Interviewer: We're looking at an antibody Fv, one heavy and one light variable domain, against the large ribosomal subunit protein uL22 from the Terrabacteria group. Residues are counted straight along each chain, not by an antibody numbering scheme.
Target: MEVKAIIKGVRISPIKLRLTADMIRGKSVSEAKNIVNNYNSKPARIIKKALDSVVANAVNNNKLDENKLYVKEVRIDMGQVLKRRVPGSRGSIDKNDHRTSHVVIVVDEK
Starting design, heavy and light: VH: EVQLVQSGAEVKKPGESLKISCKGSGYNVLLHFIGWVRQMPGKGLEWMGIILIKFSFTRYSPSFQGQVTISADKSISTAYLQWSSLKASDTAMYYCARRDEDLVAFDFWGQGTLVTVSS VL: DIVMTQSPDSLAVSLGERATINCKSSQSLDDYDDDNQASAWYQQKPGQPPKLLIYWDTTRASGVPDRFSGSGSGTDFTLTISSLQAEDVAVYYCQQYYKNSTTFGQGTKVEIK

A model of the two together, with the target as the first chain:
Amino acid sequence: MEVKAIIKGVRISPIKLRLTADMIRGKSVSEAKNIVNNYNSKPARIIKKALDSVVANAVNNNKLDENKLYVKEVRIDMGQVLKRRVPGSRGSIDKNDHRTSHVVIVVDEK
Amino acid sequence: EVQLVQSGAEVKKPGESLKISCKGSGYNVLLHFIGWVRQMPGKGLEWMGIILIKFSFTRYSPSFQGQVTISADKSISTAYLQWSSLKASDTAMYYCARRDEDLVAFDFWGQGTLVTVSS
Amino acid sequence: DIVMTQSPDSLAVSLGERATINCKSSQSLDDYDDDNQASAWYQQKPGQPPKLLIYWDTTRASGVPDRFSGSGSGTDFTLTISSLQAEDVAVYYCQQYYKNSTTFGQGTKVEIK
Repeated sequence: MEVKAIIKGVRISPIKLRLTADMIRGKSVSEAKNIVNNYNSKPARIIKKALDSVVANAVNNNKLDENKLYVKEVRIDMGQVLKRRVPGSRGSIDKNDHRTSHVVIVVDEK
Repeated sequence: EVQLVQSGAEVKKPGESLKISCKGSGYNVLLHFIGWVRQMPGKGLEWMGIILIKFSFTRYSPSFQGQVTISADKSISTAYLQWSSLKASDTAMYYCARRDEDLVAFDFWGQGTLVTVSS
Repeated sequence: DIVMTQSPDSLAVSLGERATINCKSSQSLDDYDDDNQASAWYQQKPGQPPKLLIYWDTTRASGVPDRFSGSGSGTDFTLTISSLQAEDVAVYYCQQYYKNSTTFGQGTKVEIK
């Protein structure tokens, strides 16, 4: 049984998030927790929030056994795309605008 | 300050095993990625893989997956590159390099380990 | 994997003149968070390990002289040496780190004409 959580609108480079996500993909929930709790970085704290959310949902709302859960998928999706438009076009984007990411995490039973 | 010190040059025969080392110092070695880069004689740079020592987390280049083993000993802040059976085509310079968390590029490099495999 | 293709393979430039090295990626290296490109440039002098020059497309690494600059967008990246010095004789490599599986260009040899 798959359980999913999404952390929307995070303001950090998808490249930096993907490296941390790669560290926990395929790991047991126990091992994934150990990694994100002990890797003191902003990407790890964001991934930890997503992991804690999906595990709480799996255990509390879906009655799954945490000891049987593993991280099936960690995906970093593009949140808001603020691409530069042709000069003079409607909707010109200020260069100070920041892009955001969504962290999608899926756990499943072993 | 930041240093990556590699083991010395090696002269080997085909079929022999080899393990070369890269010891980091002057920074939080356990929490920075170390990458391995091959440079064949007269050729360019080829990324082989990376390791984060604290967790022994490794990622290999598809070209090197199954060809080498990247490992570490966190008690001595050291990463390793290992072959179970060397080939003459493994003759190259091997660099280790630190991958900075914020730059994501290789900002400090070891001096290199020359490996010569002669048939 | 993302292929990085450099041009030219070698170039000869007079002292004090501009040297330009191009690198093309097989896909966009745009990093959504910082509006920067996930690319870097390295210098390798004979008998030495590579040295980081430029990262995130345009940012000079610490201690790198102002004559080195990076630029580019999407798939096309350029390293410029505005006034070539004798100590700049080296091979230069571009790199992508957009994906976790990073790759290097094949190298460009810069010589004094």
How does this design sit?

Designer: The heavy chain covers a mostly helical patch. Its Phe33 rests on target Leu19, Leu52 on target Met23 and Tyr39, and Phe55 and Phe57 spread over the same area, while Arg59 forms a salt bridge with target Asp22. The light chain's first loop is rich in aspartates: Asp30 and Asp35 pair with target Arg99, and Asp31 and Asp33 meet target Ser13. Light Trp56 and Tyr98 lean on target Ile15. Every structure here is a prediction, and so is every verdict on binding; nothing has been measured.

Interviewer: The first round pairs heavy leucine 52 to tyrosine with light tyrosine 98 to phenylalanine. What are those residues doing?

Designer: Heavy Leu52, in the second loop, packs against target Met23 and Tyr39. Light Tyr98, in the third loop, packs on target Ile15. With both swaps the design is far inferior by the score, so the start remains the best design so far. The model finds no trustworthy placement for the variant, so there are no new contacts to read. One possible reason is that each swap changes polarity at a packed spot, adding a hydroxyl at 52 and removing one at 98.

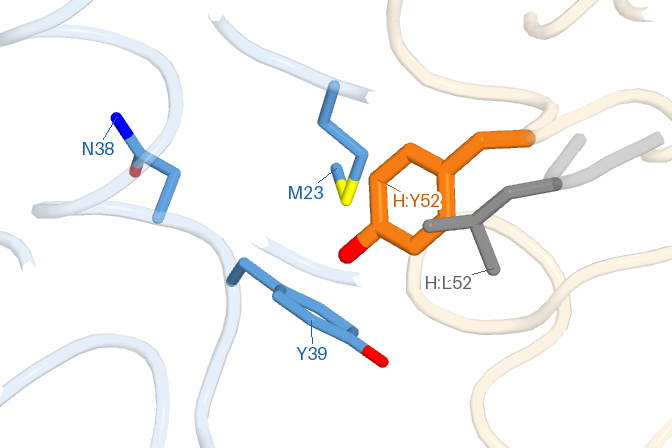
Heavy leucine 52 to tyrosine, with the old side chain in gray, the new one in orange, and target Met23, Asn38 and Tyr39 in blue. These views use one predicted model apiece and draw its polar contacts as dashes; only those that persist from model to model count as bonds in the text.

Interviewer: Next, heavy leucine 31 to histidine and heavy glutamate 101 to lysine.

Designer: Leu31, in the first loop, only grazes target Asn38 and Tyr39. Glu101, in the third, has equally light contact with target Lys16, Tyr39 and Ser41. By the score the variant is level with its parent, and neither swap is kept. His31 now packs on target Tyr39, and Lys101 hydrogen-bonds to the backbone of target Asn40. Perhaps those gains are offset by putting a positive charge near target Lys16.

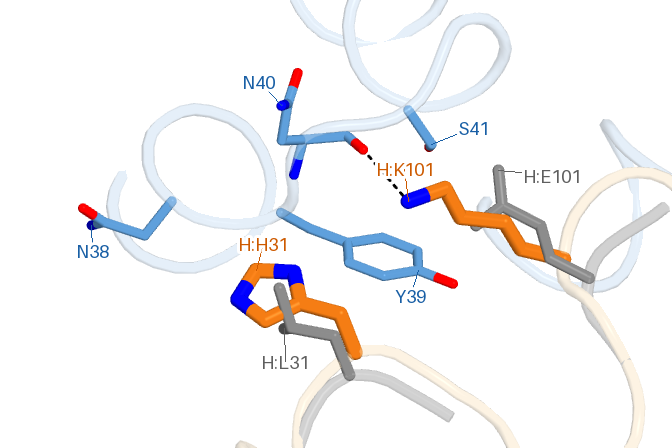
Heavy glutamate 101 to lysine and heavy leucine 31 to histidine, near target Asn38, Tyr39, Asn40 and Ser41.

Interviewer: Then heavy leucine 52 to tryptophan, along with light aspartate 33 to glutamine.

Designer: Leu52 has the same two neighbors as before, target Met23 and Tyr39. Light Asp33 packs on target Ile12 and Ser13 and hydrogen-bonds to the Ser13 backbone. The score puts this pair far below the best design so far, which stands unchanged. Again the predicted complex is too uncertain to yield contacts. Both new side chains are larger than the old ones, so crowding is a fair guess, but the round can't say at which site.

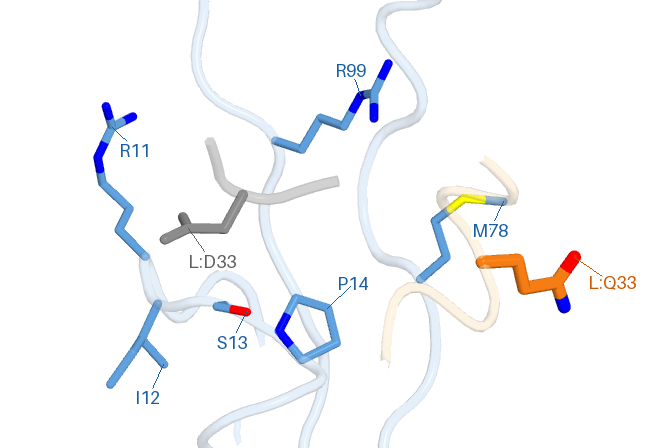
Light aspartate 33 to glutamine, laid onto the earlier design's pose, near target Ile12, Ser13, Met78 and Arg99.

Interviewer: Heavy aspartate 102 to asparagine comes with light aspartate 33 to glycine. What is at stake?

Designer: Heavy Asp102 only brushes target Lys16, whereas light Asp33 has the packing and hydrogen bond just described. Yet the outcome is a tie by the score, and the starting design is still the one to beat. Asn102 keeps its faint touch on Lys16, and Gly33 retains only a slight one on Ser13. The aspartate's contacts may therefore be worth little in the prediction, unless the other swap compensates.

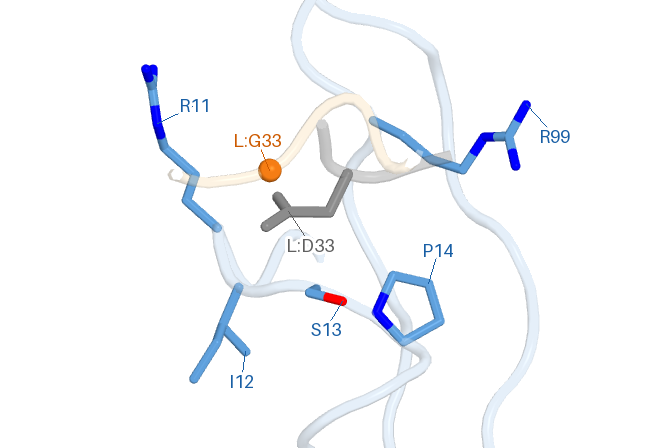
Light aspartate 33 to glycine, near target Ile12, Ser13, Pro14 and Arg99.

Interviewer: Now two swaps in the heavy second loop: phenylalanine 57 to valine and arginine 59 to glycine.

Designer: Phe57 packs on target Asp22 and Met23, and Arg59 holds the salt bridge to Asp22. Without them, the design is inferior by the score, and both are retained. No dependable pose emerges. The likely reason is simple: the pair gives up an aromatic surface and a positive charge facing an acidic residue, though their shares can't be separated.

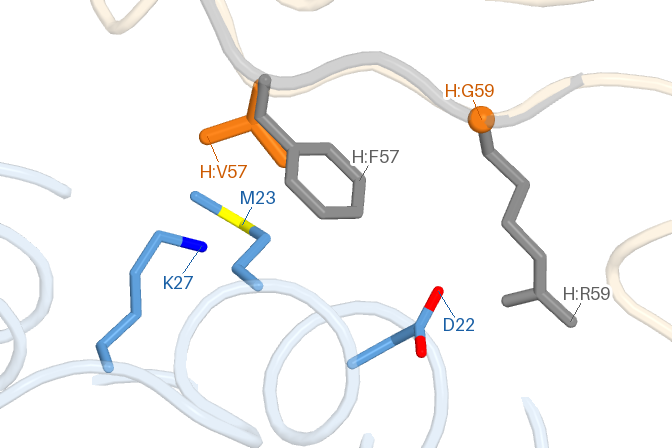
Heavy phenylalanine 57 to valine and heavy arginine 59 to glycine, laid onto the earlier design's pose, near target Asp22, Met23 and Lys27.

Interviewer: Heavy leucine 31 to glutamine, with light aspartate 30 to leucine?

Designer: Leu31 makes only marginal contact with target Asn38 and Tyr39, while light Asp30 forms a salt bridge with target Arg99. This variant is far superior by the score, and both swaps carry forward into a new best design so far. Gln31 hydrogen-bonds to the backbones of target Asn38 and Asn40 and packs on Asn40. Leu30 has no lasting target contact, but light Tyr32 gains a hydrogen bond to the Thr100 backbone. A polar side chain plausibly suits the polar surface around heavy 31; what Leu30 contributes isn't clear.

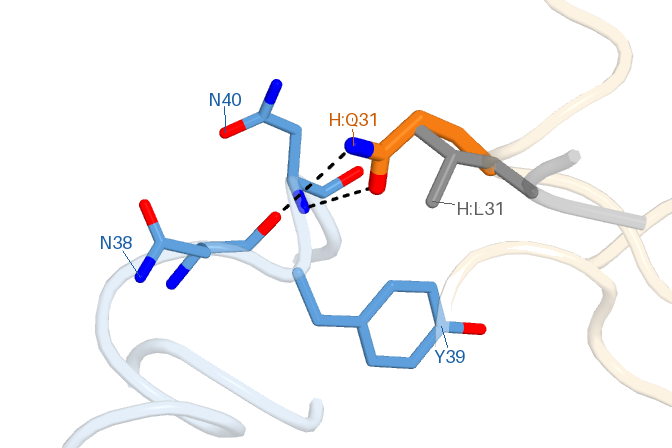
Heavy leucine 31 to glutamine, near target Asn38, Tyr39 and Asn40.

Interviewer: From that design, light aspartates 33 and 35 both go to asparagine.

Designer: In the new parent, neither aspartate keeps a stable contact with the target. The double swap is superior by the score, so both asparagines stay. Asn33 hydrogen-bonds to target His98 and Asn35 packs on target Lys95, although Tyr32 loses its bond to Thr100. Removing two negative charges may ease repulsion in a loop crowded with aspartates, but the pair is tested only together.

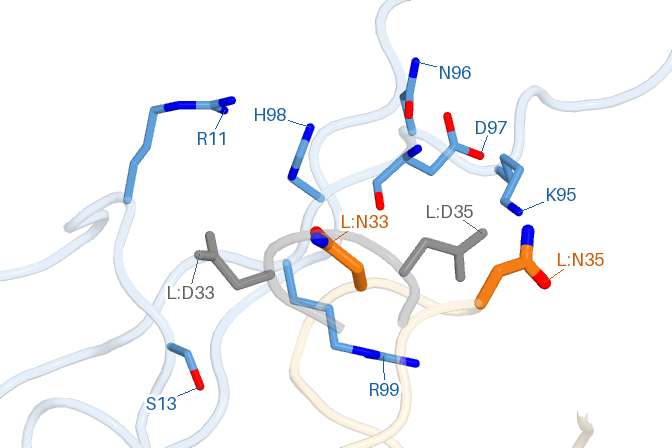
Light aspartates 33 and 35 to asparagine, near target Ser13, Lys95, His98 and Arg99.

Interviewer: Light aspartate 31 to tyrosine and light asparagine 100 to tyrosine. What do they replace?

Designer: Asp31 hydrogen-bonds to target Ser13 and packs on Ser13 and Ile15. Asn100, in the third loop, packs on target Leu19 and hydrogen-bonds to Asp22. Judged by the score, the variant is far inferior, and the parent keeps its place. Tyr31 reaches target Pro14, Ile15 and Arg18, and Tyr100 still packs on Leu19, but light Tyr98 lets go of Ile15 and Trp56 of Lys16. The added bulk may be displacing those neighbors.

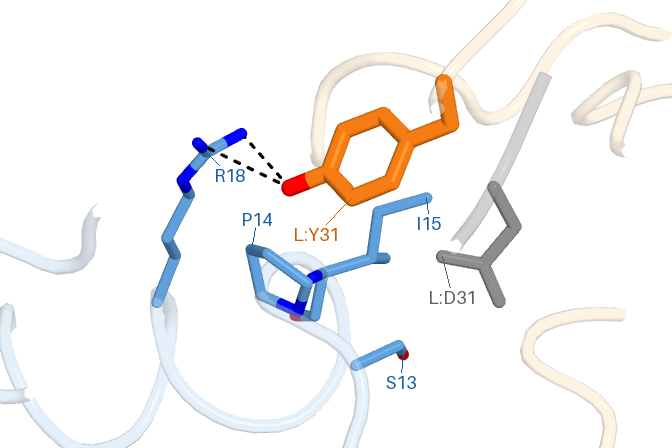
Light aspartate 31 to tyrosine, near target Ser13, Pro14, Ile15 and Arg18.

Interviewer: Heavy leucine 52 to tyrosine returns, this time with light aspartate 34 to asparagine.

Designer: Leu52 still sits on target Met23 and Tyr39, and light Asp34 has no steady contact. The result is far inferior by the score, leaving the best design so far untouched. Tyr52 packs on the same two target residues and Asn34 just grazes Ser13. Heavy Glu101 loses Pro43 and light Trp56 loses Lys16, but these contacts don't really explain so large a drop.

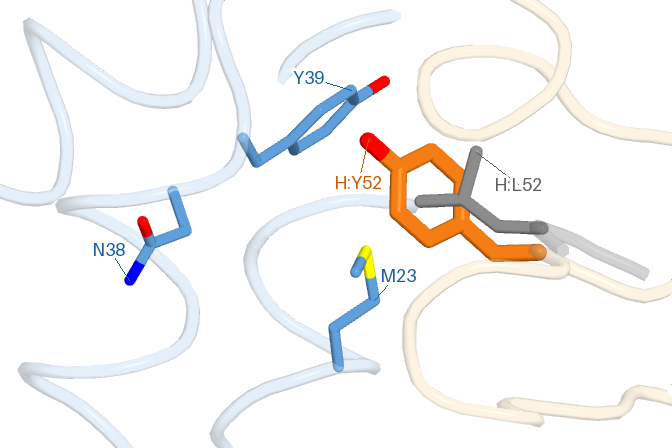
Heavy leucine 52 to tyrosine in the later design, near target Met23, Asn38 and Tyr39.

Interviewer: Light threonine 59 to asparagine, and light asparagine 100 to threonine.

Designer: Thr59, just past the second loop's tryptophan, doesn't touch the target. Asn100 has its packing on target Leu19 and its hydrogen bond to Asp22. Here the score finds the new version superior, and both swaps are carried forward. That isn't obvious from the contacts: Asn59 touches nothing, and Thr100 merely skims Arg18 and Leu19. Light Asn33 does gain a hydrogen bond to target Ser101, but the reason for the gain stays open.

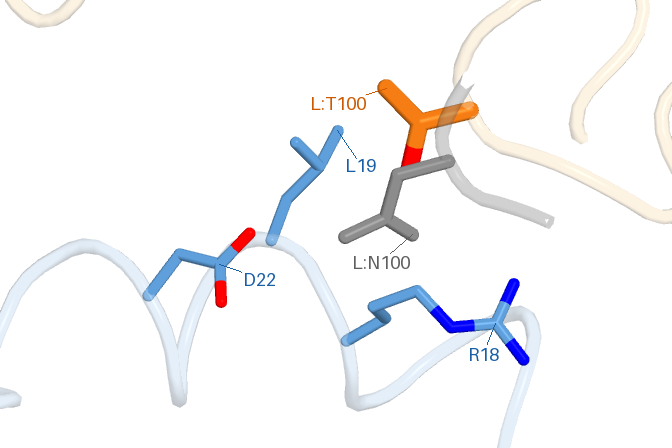
Light asparagine 100 to threonine, near target Arg18, Leu19 and Asp22.

Interviewer: Heavy glutamine 31 to tryptophan, plus heavy phenylalanine 57 to leucine?

Designer: Gln31 holds the backbones of target Asn38 and Asn40 and packs on Tyr39 and Asn40. Phe57 covers Asp22 and Met23. Once both change, the design becomes far inferior by the score, so neither is adopted. Trp31 packs on Asn38 and Tyr39 without the hydrogen bonds, and Leu57 shifts to Met23 and Ile35. Heavy Arg59 also loses its salt bridge with Asp22. Losing those polar links is a likely factor.

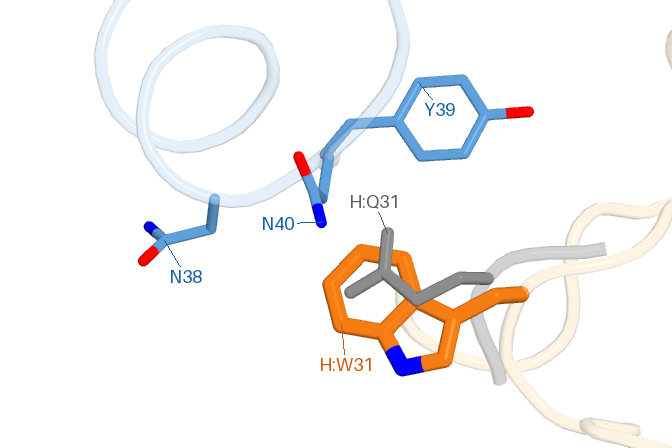
Heavy glutamine 31 to tryptophan, near target Asn38, Tyr39 and Asn40.

Interviewer: In the heavy third loop, arginine 99 and valine 104 both become leucine.

Designer: Arg99 lightly touches target Ile15 and Leu19, and Val104 packs on Lys16. The pair is inferior by the score and is dropped. Leu104 packs on Ile15 instead, Leu99 only skims Leu19, and the whole binder shifts. Light Asp31 loses both Ser13 and Ile15. Changed size and charge in this central loop may unsettle the fit, but neither swap can be singled out.

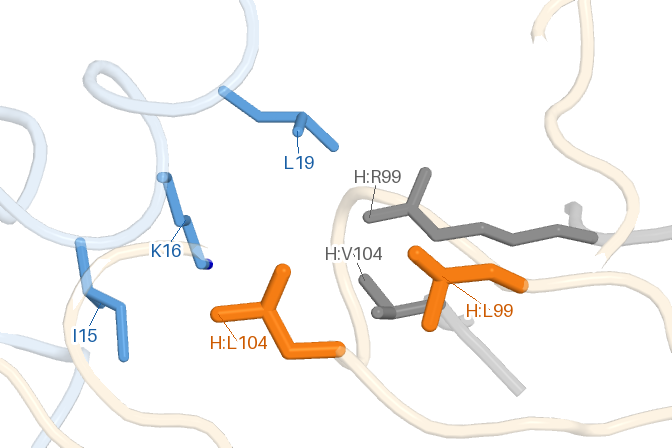
Heavy valine 104 to leucine and heavy arginine 99 to leucine, near target Ile15, Lys16 and Leu19.

Interviewer: Heavy phenylalanine 33 to tryptophan, with light alanine 38 to tyrosine.

Designer: Phe33 packs on target Leu19, and light Ala38 lies close to Ile15 with little contact. Predicted binding is inferior by the score, and the parent is kept. Trp33 holds on to Leu19 and even adds a hydrogen bond to Tyr39, while Tyr38 grazes Ser13 and Lys16. Meanwhile light Asp31, Tyr32 and Asn33 each lose a contact. Two larger side chains may be disturbing the fit.

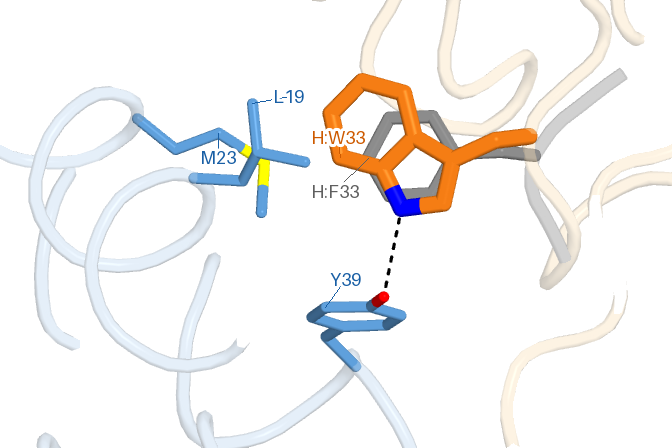
Heavy phenylalanine 33 to tryptophan, near target Leu19, Met23 and Tyr39.

Interviewer: Heavy glutamine 31 to leucine, and light asparagine 35 to aspartate. Those are the starting residues again.

Designer: They are. Gln31 has its backbone hydrogen bonds to target Asn38 and Asn40, and light Asn35 now bonds to the backbones of Lys95 and Asp97. Reverting both is far inferior by the score, so the best design so far keeps its glutamine and asparagine. Leu31 and Asp35 are left with weak contacts at most. Leucine can't make the side-chain hydrogen bonds, and an aspartate near target Asp97 may be repelled.

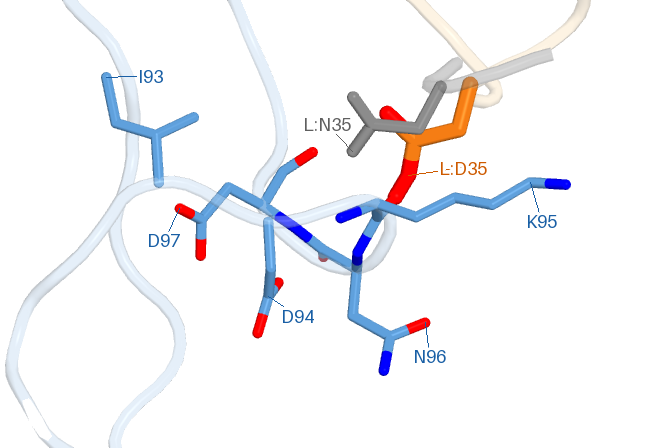
Light asparagine 35 to aspartate, near target Asp94, Lys95, Asn96 and Asp97.

Interviewer: Heavy leucine 52 to phenylalanine, paired with light aspartate 31 to tryptophan?

Designer: Leu52 packs on target Met23 and Tyr39; light Asp31 bonds to Ser13 and packs on Ser13 and Ile15. The score sees no real difference, and the parent stays. Phe52 keeps both neighbors, and Trp31 packs on Pro14 and Ile15 while light Asp34 picks up Ser13. Both newcomers are hydrophobic enough to pack, which may be why little is lost.

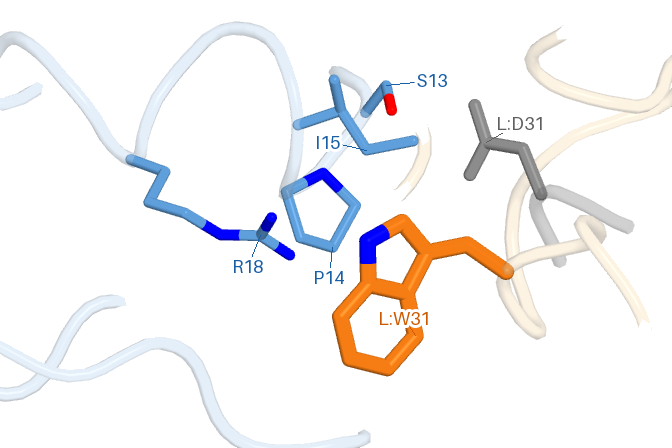
Light aspartate 31 to tryptophan, near target Ser13, Pro14, Ile15 and Arg18.

Interviewer: Heavy leucine 52 to tryptophan again, now with light tyrosine 32 to leucine.

Designer: Leu52's contacts are as before, and light Tyr32 packs on target Met78 and Arg99. The variant proves far inferior by the score and is set aside. Trp52 still meets Met23 and Tyr39, but Leu32 keeps only Arg99 and loses Met78. Losing the aromatic ring at 32 may matter, as may the bulk at 52.

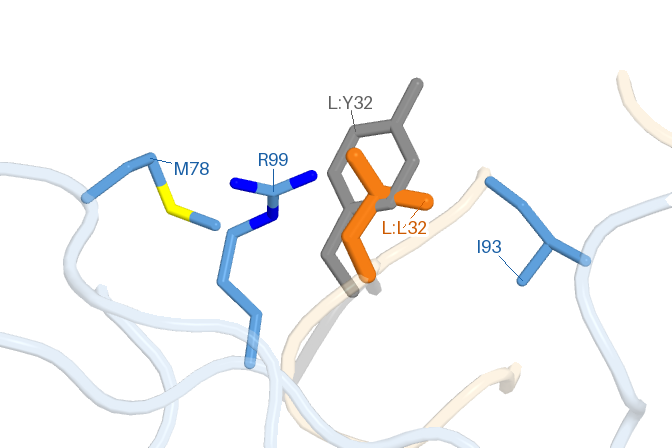
Light tyrosine 32 to leucine, near target Met78, Ile93 and Arg99.

Interviewer: And heavy phenylalanine 57 to asparagine, with light tyrosine 98 to glutamate?

Designer: Phe57 packs on target Asp22 and Met23. Light Tyr98 packs on Ile15, and its backbone hydrogen-bonds to Arg18. Together the swaps are far inferior by the score, and neither is taken up. Asn57 keeps only Met23, Glu98 hardly meets Ile15 or Arg18, and light Asn33 loses Ile12 and Ser13. Both swaps replace aromatic surface with smaller or charged polar groups, a plausible cause.

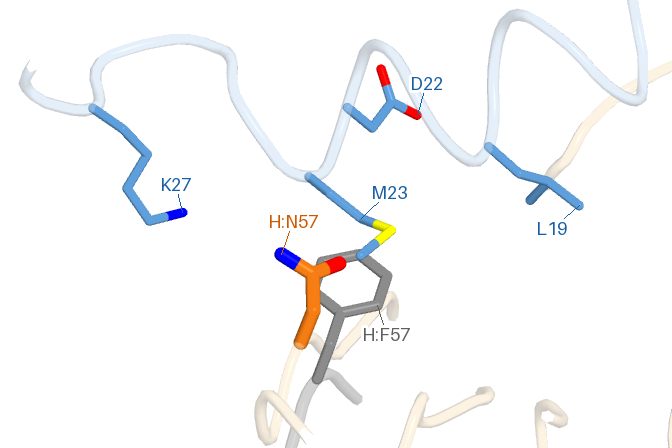
Heavy phenylalanine 57 to asparagine, near target Leu19, Asp22, Met23 and Lys27.

Interviewer: So which design comes out on top?

Designer: The one carrying heavy Gln31 and light Leu30, Asn33, Asn35, Asn59 and Thr100. It is far superior to the start by the score, and its modelled interface is confident.
Best design, heavy and light: VH: EVQLVQSGAEVKKPGESLKISCKGSGYNVLQHFIGWVRQMPGKGLEWMGIILIKFSFTRYSPSFQGQVTISADKSISTAYLQWSSLKASDTAMYYCARRDEDLVAFDFWGQGTLVTVSS VL: DIVMTQSPDSLAVSLGERATINCKSSQSLLDYNDNNQASAWYQQKPGQPPKLLIYWDTNRASGVPDRFSGSGSGTDFTLTISSLQAEDVAVYYCQQYYKTSTTFGQGTKVEIK

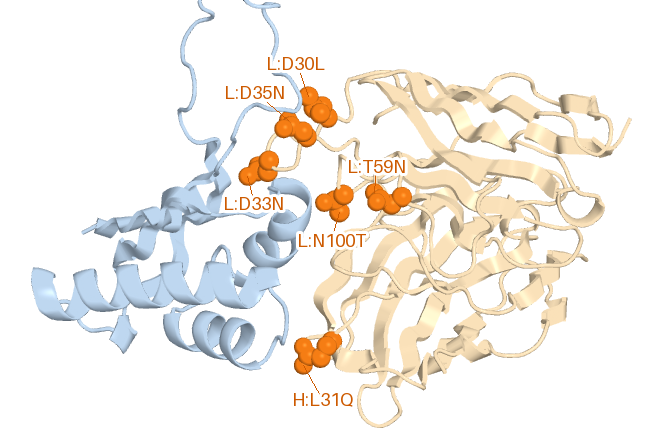
The whole final complex, with the target in pale blue, the binder in pale orange, and the side chains that differ from the start as orange spheres.

Interviewer: What does this target want from a binder?

Designer: The predictions favor a greasy heavy-chain patch with polar edges. Heavy Phe33 suits target Leu19, and Phe57 suits Met23 beside Asp22; valine, leucine and asparagine at 57 all appear in inferior pairs. Position 52 wants leucine, or perhaps phenylalanine. Tyrosine and tryptophan there each sit in two far inferior pairs, even where the contacts survive. Arg59 is worth keeping opposite Asp22. At heavy 31, glutamine looks best, reaching the backbones of Asn38 and Asn40; histidine is about level with the original leucine, and tryptophan is best avoided.

On the light chain, the predictions favor aromatic residues at 32 and 98, with tyrosine the safest choice at both. Asparagines at 33 and 35 suit the polar strip from Ile12 to Ser13 and from Lys95 to Asp97, so stacking up aspartates to chase target Arg99 isn't needed. Small threonine at 100 looks preferable to tyrosine. Position 31 seems to accept aspartate or tryptophan, while tyrosine there is tested only in a poor pair. Since every round changes two residues, these are leanings about positions, not proof for any single swap.